The target is coenzyme PQQ synthesis protein D (PqqD) from Zhihengliuella: MTAAAMERRTVWSRSENVAEVPSPDEGRYAVLPLGPGQEVPLILAGTGAAVWEEVAAGGTTEALVERLAARYDVAPEAIFGQVCAFLDELAGRHLISGVSHND

The starting binder is a 126-residue nanobody: QVQLVESGGGSVQAGGSLRLSCAASGNIFSFALFGWFRQAPGKEREGVAALVPSSGSTYYADSVKGRFTVSLDNAKNTVYLQMNSLKPEDTALYYCAALVLRRVDNSPLVEAELYWGQGTQVTVSA

Structure prediction before any mutation:
């Protein structure tokens, strides 16, 4: 099973139907995806909040990983797997969507 | 204690309009988010609209976007859902919900709790 986030050119954006309550001075977000079966808010903190912030700027998996690596002063390859896993988790919860480029 | 009381439900024909009200106890700016949810028989409850009081931001599910409008009247401590161009598939029990975020002293933890009203029925006939 191939995760879409591991495709470096997948373009990510936040889903349109996610209500967001930011707490930027605490690095936290409460998010609530609207639609069927979605009535429990999710709290994003730490690196999860950082990924959520970077998805707002958009871009490919590669671009997101590079911006996060710069934020934390680490090599992009050191965090690639962790960032991809979290992007896939957010997508599975309908918080973000990815568009793969096959051509 | 958070108390939410919905009103304004009823029966209308397709194409009609209704305005739901949600009266909230206490200061509505202490709530992080107000949401409108609905549940039709045999289906999962779904969030259809939300409003963040601190920013005024509003959000809508695709199924209602362009037809429903959520708004806030701070003077009346009341959140509204204006429902236009109603369709039979909008028939449901509609709930108001409020999200409260609480900080835990001496901790970075934030507790989240969603409070619910009792619901008001909306029925849209063909």
């Amino acid at each position: 099973m191939t995760a879409a986030a591991m495709e470096r050119r997948t373009v990510w954006s936040r889903s349109e139907n996610v209500a967001e309550v930011p707490s930027p001075d605490e690095g936290r977000y409460a998010v609530l995806p609207l639609g069927p079966g979605q009535e429990v808010p999710l709290i994003l903190a730490g690196t999860g909040a950082a990924v959520w912030e970077e998805v707002a700027a958009g871009g490919t998996t590669e671009a997101l990983v590079e911006r996060l690596a710069a934020r934390y002063d680490v090599a992009p390859e050191a965090i690639f797997g962790q960032v991809c896993a979290f992007l896939d988790e957010l997508a599975g919860r309908h918080l973000i969507s990815g568009v793969s480029h096959n051509d | 204690q958070v108390q939410l009381v919905e009103s304004g439900g009823g029966s209308v024909q397709a194409g009609g309009s209704l305005r739901l009200s949600c009266a909230a106890s206490g200061n509505i700016f202490s709530f992080a988010l107000f949401g409108w949810f609905r549940q039709a028989p045999g289906k999962e409850r779904e969030g259809v609209a939300a409003l963040v009081p601190s920013s005024g931001s509003t959000y809508y599910a695709d199924s209602v976007k362009g037809r429903f409008t959520v708004s806030l009247d701070n003077a009346k401590n009341t959140v509204y859902l204006q429902m236009n161009s109603l369709k039979p598939e909008d028939t449901a029990l509609y709930y108001c919900a409020a999200l409260v975020l609480r900080r835990v002293d001496n901790s970075p933890l934030v507790e989240a709790e969603l409070y619910w009203g009792q619901g008001t029925q909306v029925t849209v006939s063909a």

The nanobody sits against the target's strands and adjoining loops. Its framework meets the loop from target G35 to E39, with binder R45 forming a salt bridge to E39. CDR1 and CDR2 lie against target V18, A19 and V21, while CDR3 reaches target R28, A30, P41 and I43. Numbering is sequential along each chain, without an antibody scheme.

Each step makes a mutation in the incumbent, the best design so far. All structures and outcomes here are computed predictions, untested by experiment.

## Step 1: P108L

P108L, in CDR3, leaves computed binding about the same. Proline hydrogen-bonds to target R28 through its backbone, and leucine keeps that bond, which needs no particular side chain. Binder D62 loses a hydrogen bond to target N17 at no evident cost. Proline stays.

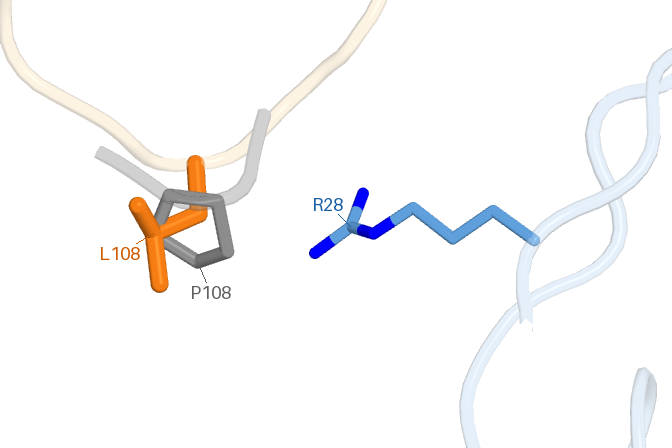
P108L beside target R28, with the old side chain gray, the new one orange and target residues blue. In every panel, a dashed line is a polar contact in that particular model; the discussion ignores those that don't recur across predictions.

## Step 2: P108T

With P108T, predicted affinity is essentially unchanged. The backbone bond to target R28 survives again. A ring, a hydrophobic chain and a small polar group all serve alike, so the side chain seems to matter little in this pose.

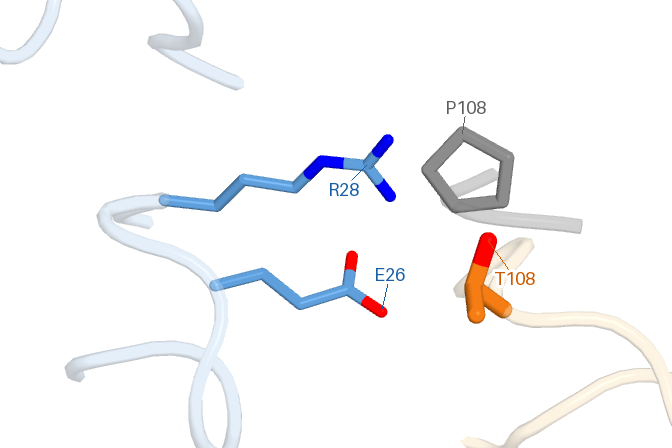
P108T with target E26 and R28.

## Step 3: A50W

A50W, in CDR2, makes a far poorer predicted binder. Alanine only grazes target A19 and L34, and with tryptophan the complex has no reliable predicted arrangement. A faint contact need not mean spare room: the large ring probably cannot fit here. Alanine is kept.

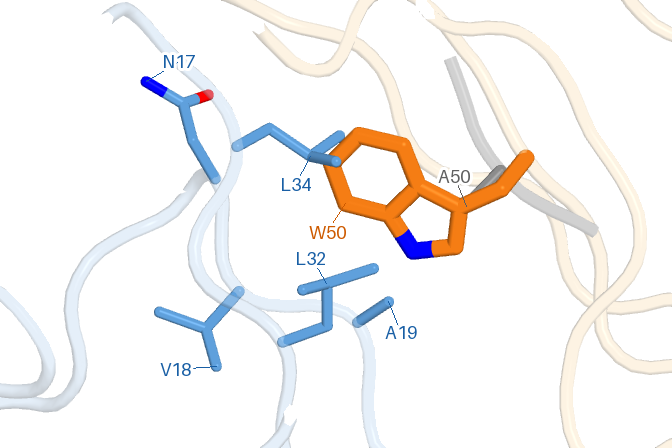
A50W overlaid on the incumbent's pose, with target N17, V18, A19, L32 and L34.

## Step 4: D105G

D105G, in CDR3, has no clear effect on computed binding. Neither residue makes a lasting contact with the target, which may be why removing the charge and loosening the backbone matter so little. The incumbent stands.

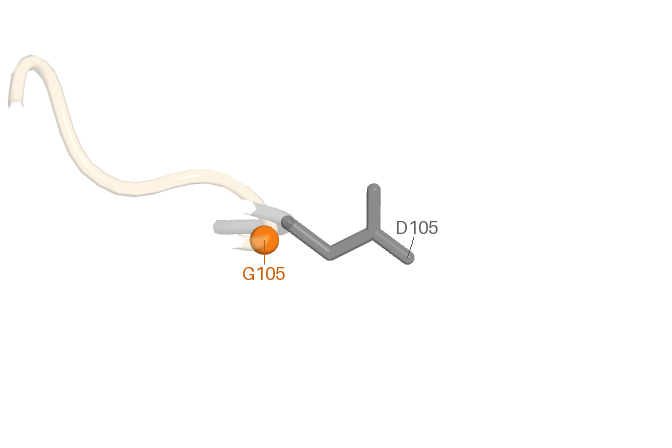
D105G, with no target residue close enough to draw.

## Step 5: V52Y

After V52Y, in CDR2, predicted affinity falls sharply. Valine lightly brushes target E20 and V21, whereas the tyrosine variant cannot be placed on the target with confidence. The likely cause is an aromatic ring too large for the space beside this strand.

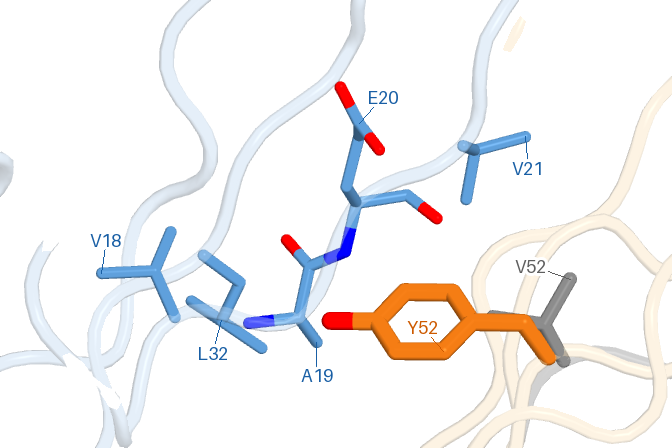
V52Y overlaid on the incumbent's pose, with target V18, A19, E20, V21 and L32.

## Step 6: V110W

V110W, in CDR3, performs on a par with the incumbent in silico. Valine hardly reaches target R28, while tryptophan rests against both R28 and P24. Aromatic rings often pair well with arginine and proline, yet the added contact brings no clear benefit, and valine remains.

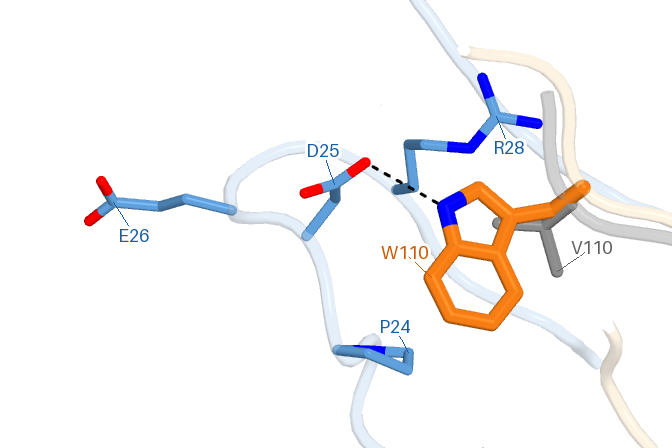
V110W with target P24, D25, E26 and R28.

## Step 7: V52A

V52A is predicted to weaken binding. Alanine gives up valine's light touch on target E20 and V21, and new packing between binder L33 and target A19 does not compensate. Taken with the tyrosine result, this suggests that position 52 needs a side chain of about valine's size.

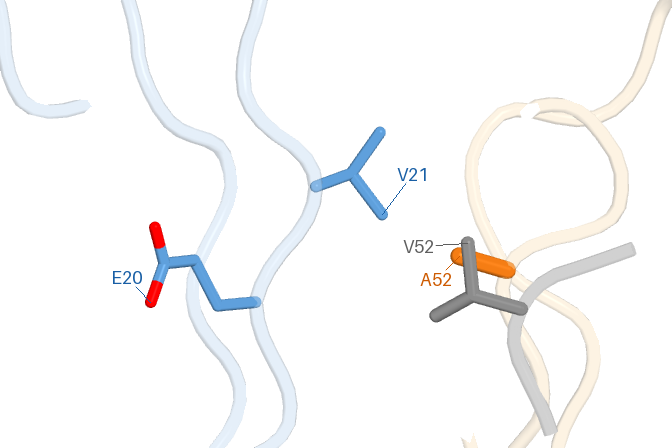
V52A with target E20 and V21.

## Step 8: L33D

Computed binding goes down steeply with L33D, in CDR1. Leucine lies against target V21, and with aspartate no dependable pose emerges. Burying a carboxylate against a nonpolar surface strips away its water and offers no partner in return, which could explain the loss.

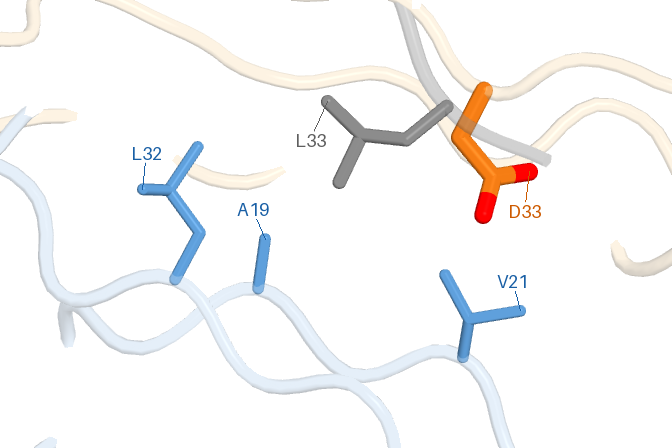
L33D overlaid on the incumbent's pose, with target A19, V21 and L32.

## Step 9: A50K

A50K underperforms badly in silico. Alanine's slight contact with target A19 and L34 gives way to a complex whose arrangement is uncertain. Lysine brings a charge to nonpolar neighbours, but since uncharged tryptophan fares as poorly, size is the simpler shared explanation.

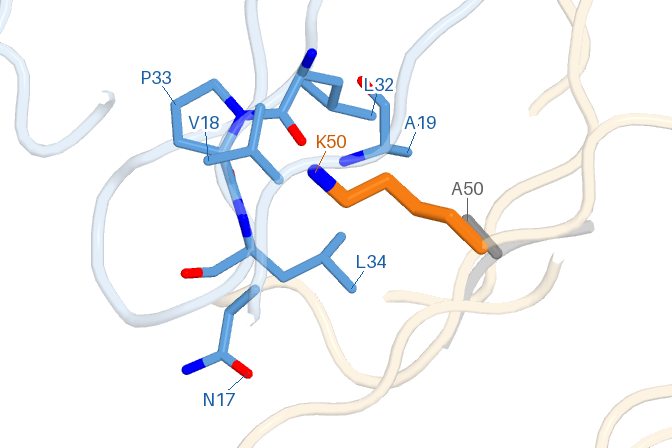
A50K overlaid on the incumbent's pose, with target N17, V18, A19, L32, P33 and L34.

## Step 10: L109M

L109M, in CDR3, is neither a better nor a poorer predicted binder. Leucine only skims target R28, and methionine holds no consistent contact. There appears to be little to lose here in the incumbent's pose, and leucine stays.

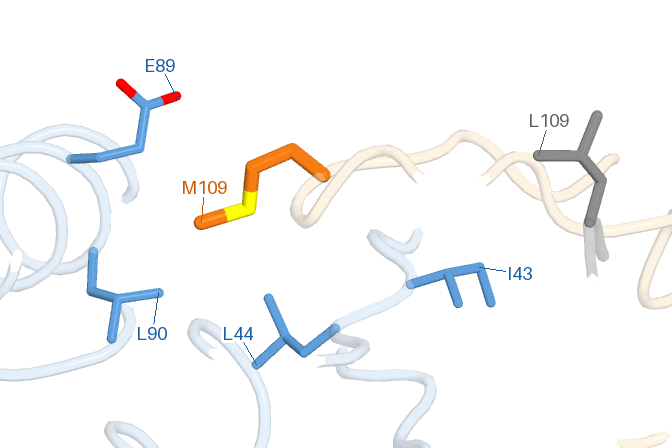
L109M with the old binder overlaid on the new pose, showing target I43, L44, E89 and L90.

## Step 11: L33N

L33N is predicted to weaken binding greatly. Leucine's packing on target V21 is again replaced by an unresolved pose. Asparagine resembles aspartate but is neutral, so charge alone cannot account for both results. The position seems to need a hydrophobic side chain.

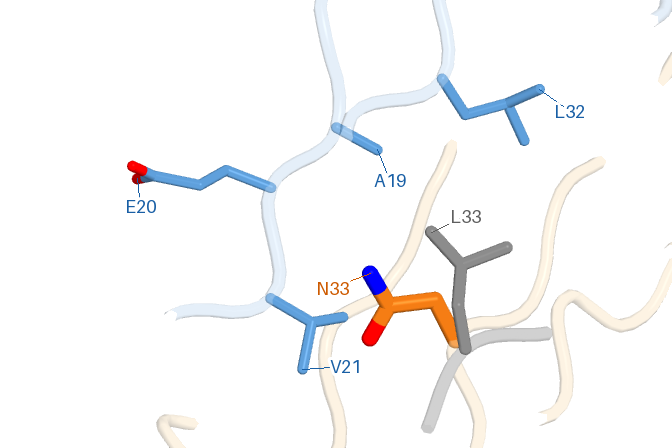
L33N with target A19, E20, V21 and L32.

## Step 12: Y59S

Predicted affinity holds roughly steady with Y59S, in CDR2. Tyrosine packs against target V18 and A19, while serine keeps the A19 contact and hydrogen-bonds to the backbone of V18. The bond may offset the lost packing, and the ring appears dispensable. The incumbent is unchanged.

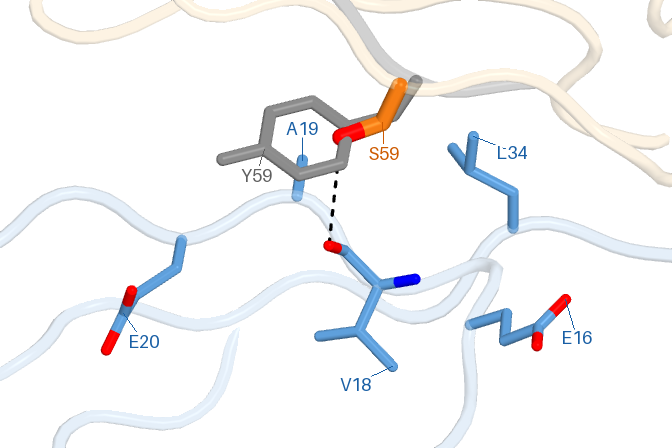
Y59S with target E16, V18, A19, E20 and L34.

## Step 13: Y59I

With Y59I, computed binding goes up. Isoleucine retains tyrosine's contacts with target V18 and A19 and adds N17. A compact, branched hydrophobic group may fit this strand more closely than a long ring, while offering more surface than serine.

The surroundings adjust too. Binder G47 moves its backbone hydrogen bond from target G35 to L34, binder E44 gains target P36, and binder E46 loses target G35. Binder D62 drops its bond to target N17, and binder R103 comes near the like-charged target R28, so the gain is the net result of several changes. The Y59I design becomes the incumbent.

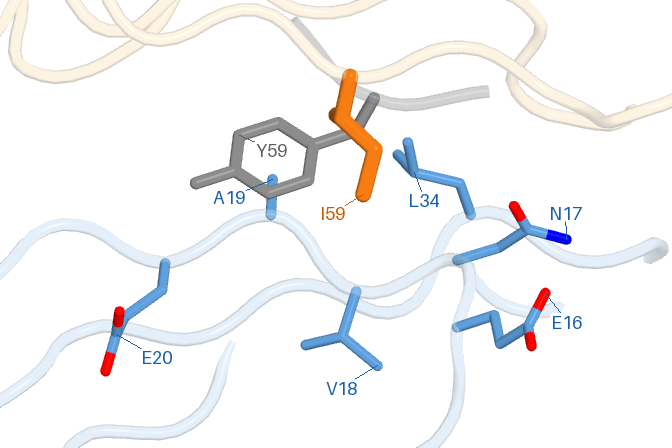
Y59I with target E16, N17, V18, A19, E20 and L34.

## Step 14: L114F

L114F, in CDR3, gives a poorer predicted binder. Both side chains contact target L32, but the losses appear elsewhere: binder G47 loses its backbone bond to target L34, binder V110 leaves target R28, and binder A112 leaves target P41. The bulkier ring plausibly nudges these neighbours out of place. Leucine is retained.

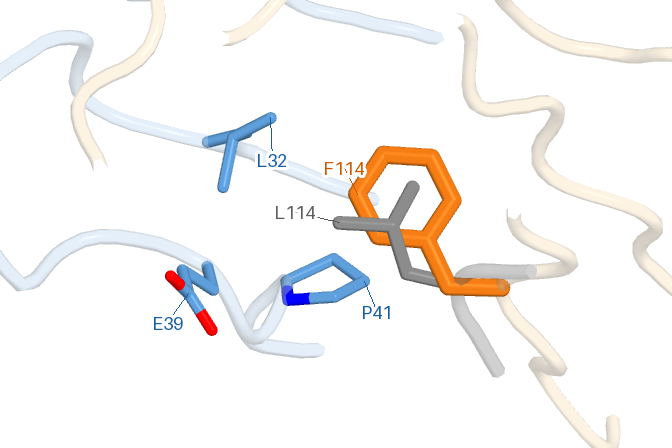
L114F with target L32, E39 and P41.

## Step 15: A112G

A112G, in CDR3, is predicted to strengthen binding substantially. Alanine packs against target P41 and I43, whereas glycine forms a backbone-to-backbone hydrogen bond with P41, and the pose shifts. Losing the methyl group probably lets the main chain come closer, or adopt angles that alanine disfavors.

In the new pose, CDR3 runs along a target strand, with further backbone bonds from binder V110 to target I43 and from binder P108 to target A45. Binder L33 gains target L32, and binder D62 and K65 hydrogen-bond to target N17. In exchange, binder G47 loses its bond to target L34, and binder L101 and V110 leave target A30 and R28, respectively. The new incumbent carries Y59I and A112G.

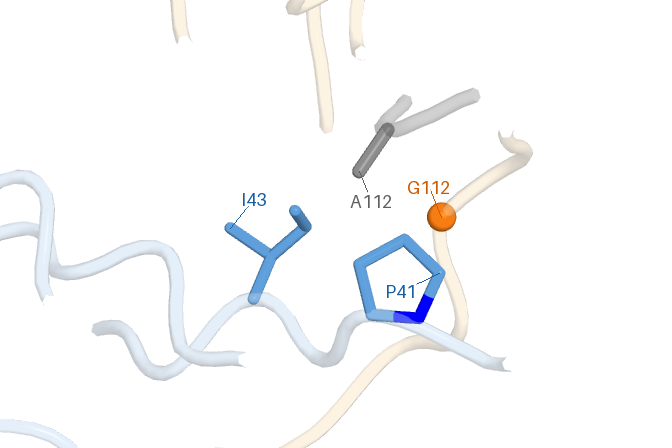
A112G with target P41 and I43.

## Step 16: L109I

L109I leaves predicted affinity about level. In the shifted pose, leucine nestles against target L42 and L44 and the helix residues F86 and R93. Isoleucine keeps all but R93, while binder V110 gains packing on target I43 and binder E111 loses it on target L42. This largely hydrophobic patch seems to accept either isomer, and leucine stays.

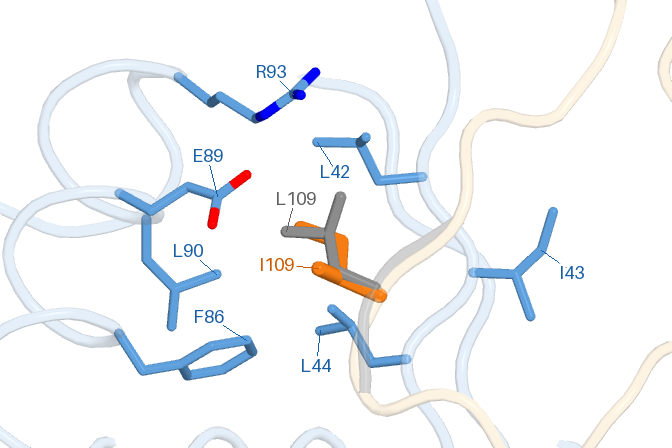
L109I with target L42, I43, L44, F86, E89, L90 and R93.

## Step 17: A50G

A50G makes no appreciable difference to computed binding. Alanine's marginal contact with target A19 disappears, and binder I59 picks up target L34. This fits a position that mainly needs to be small. Alanine remains.

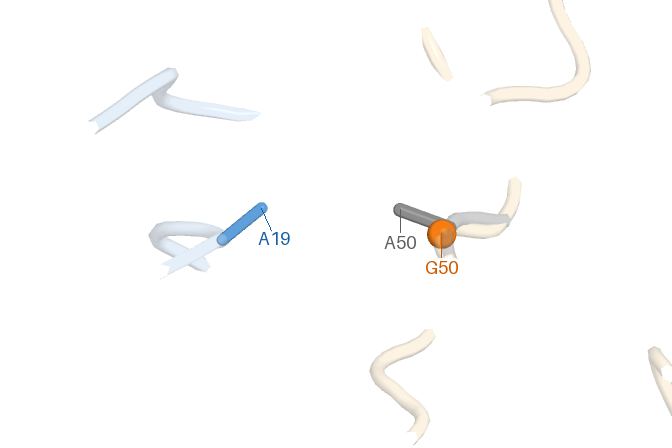
A50G with target A19.

## The final design

The best design combines Y59I and A112G. It far outperforms the starting nanobody in silico, and its interface is predicted with confidence.

Its sequence is: QVQLVESGGGSVQAGGSLRLSCAASGNIFSFALFGWFRQAPGKEREGVAALVPSSGSTIYADSVKGRFTVSLDNAKNTVYLQMNSLKPEDTALYYCAALVLRRVDNSPLVEGELYWGQGTQVTVSA

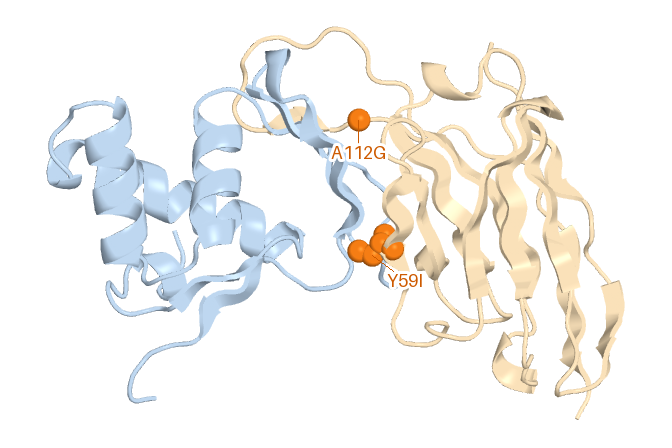
The final complex, with the target pale blue, the binder pale orange and the side chains that differ from the start as orange spheres.

## What this target wants

The predictions favor a CDR3 that pairs its backbone with target P41, I43 and A45, helped by glycine at binder position 112. In that pose, leucine or isoleucine at 109 covers target L42, L44 and F86, and binder E111 forms a salt bridge with target R93. The tolerance seen at 108 and 110 predates this pose and may not carry over.

Along target N17 to V21, the predictions favor modest nonpolar side chains: leucine at binder 33, valine at 52 and isoleucine at 59, with alanine or glycine at 50. The framework holds the target's P36 to E39 loop, where binder F37, R45 and W116 surround E39, though no mutation tests these contacts.

The changes to avoid, by these predictions, are polar residues at 33, large ones at 50, either tyrosine or alanine at 52, and phenylalanine at 114. Close fit and backbone pairing appear to count for more here than added bulk.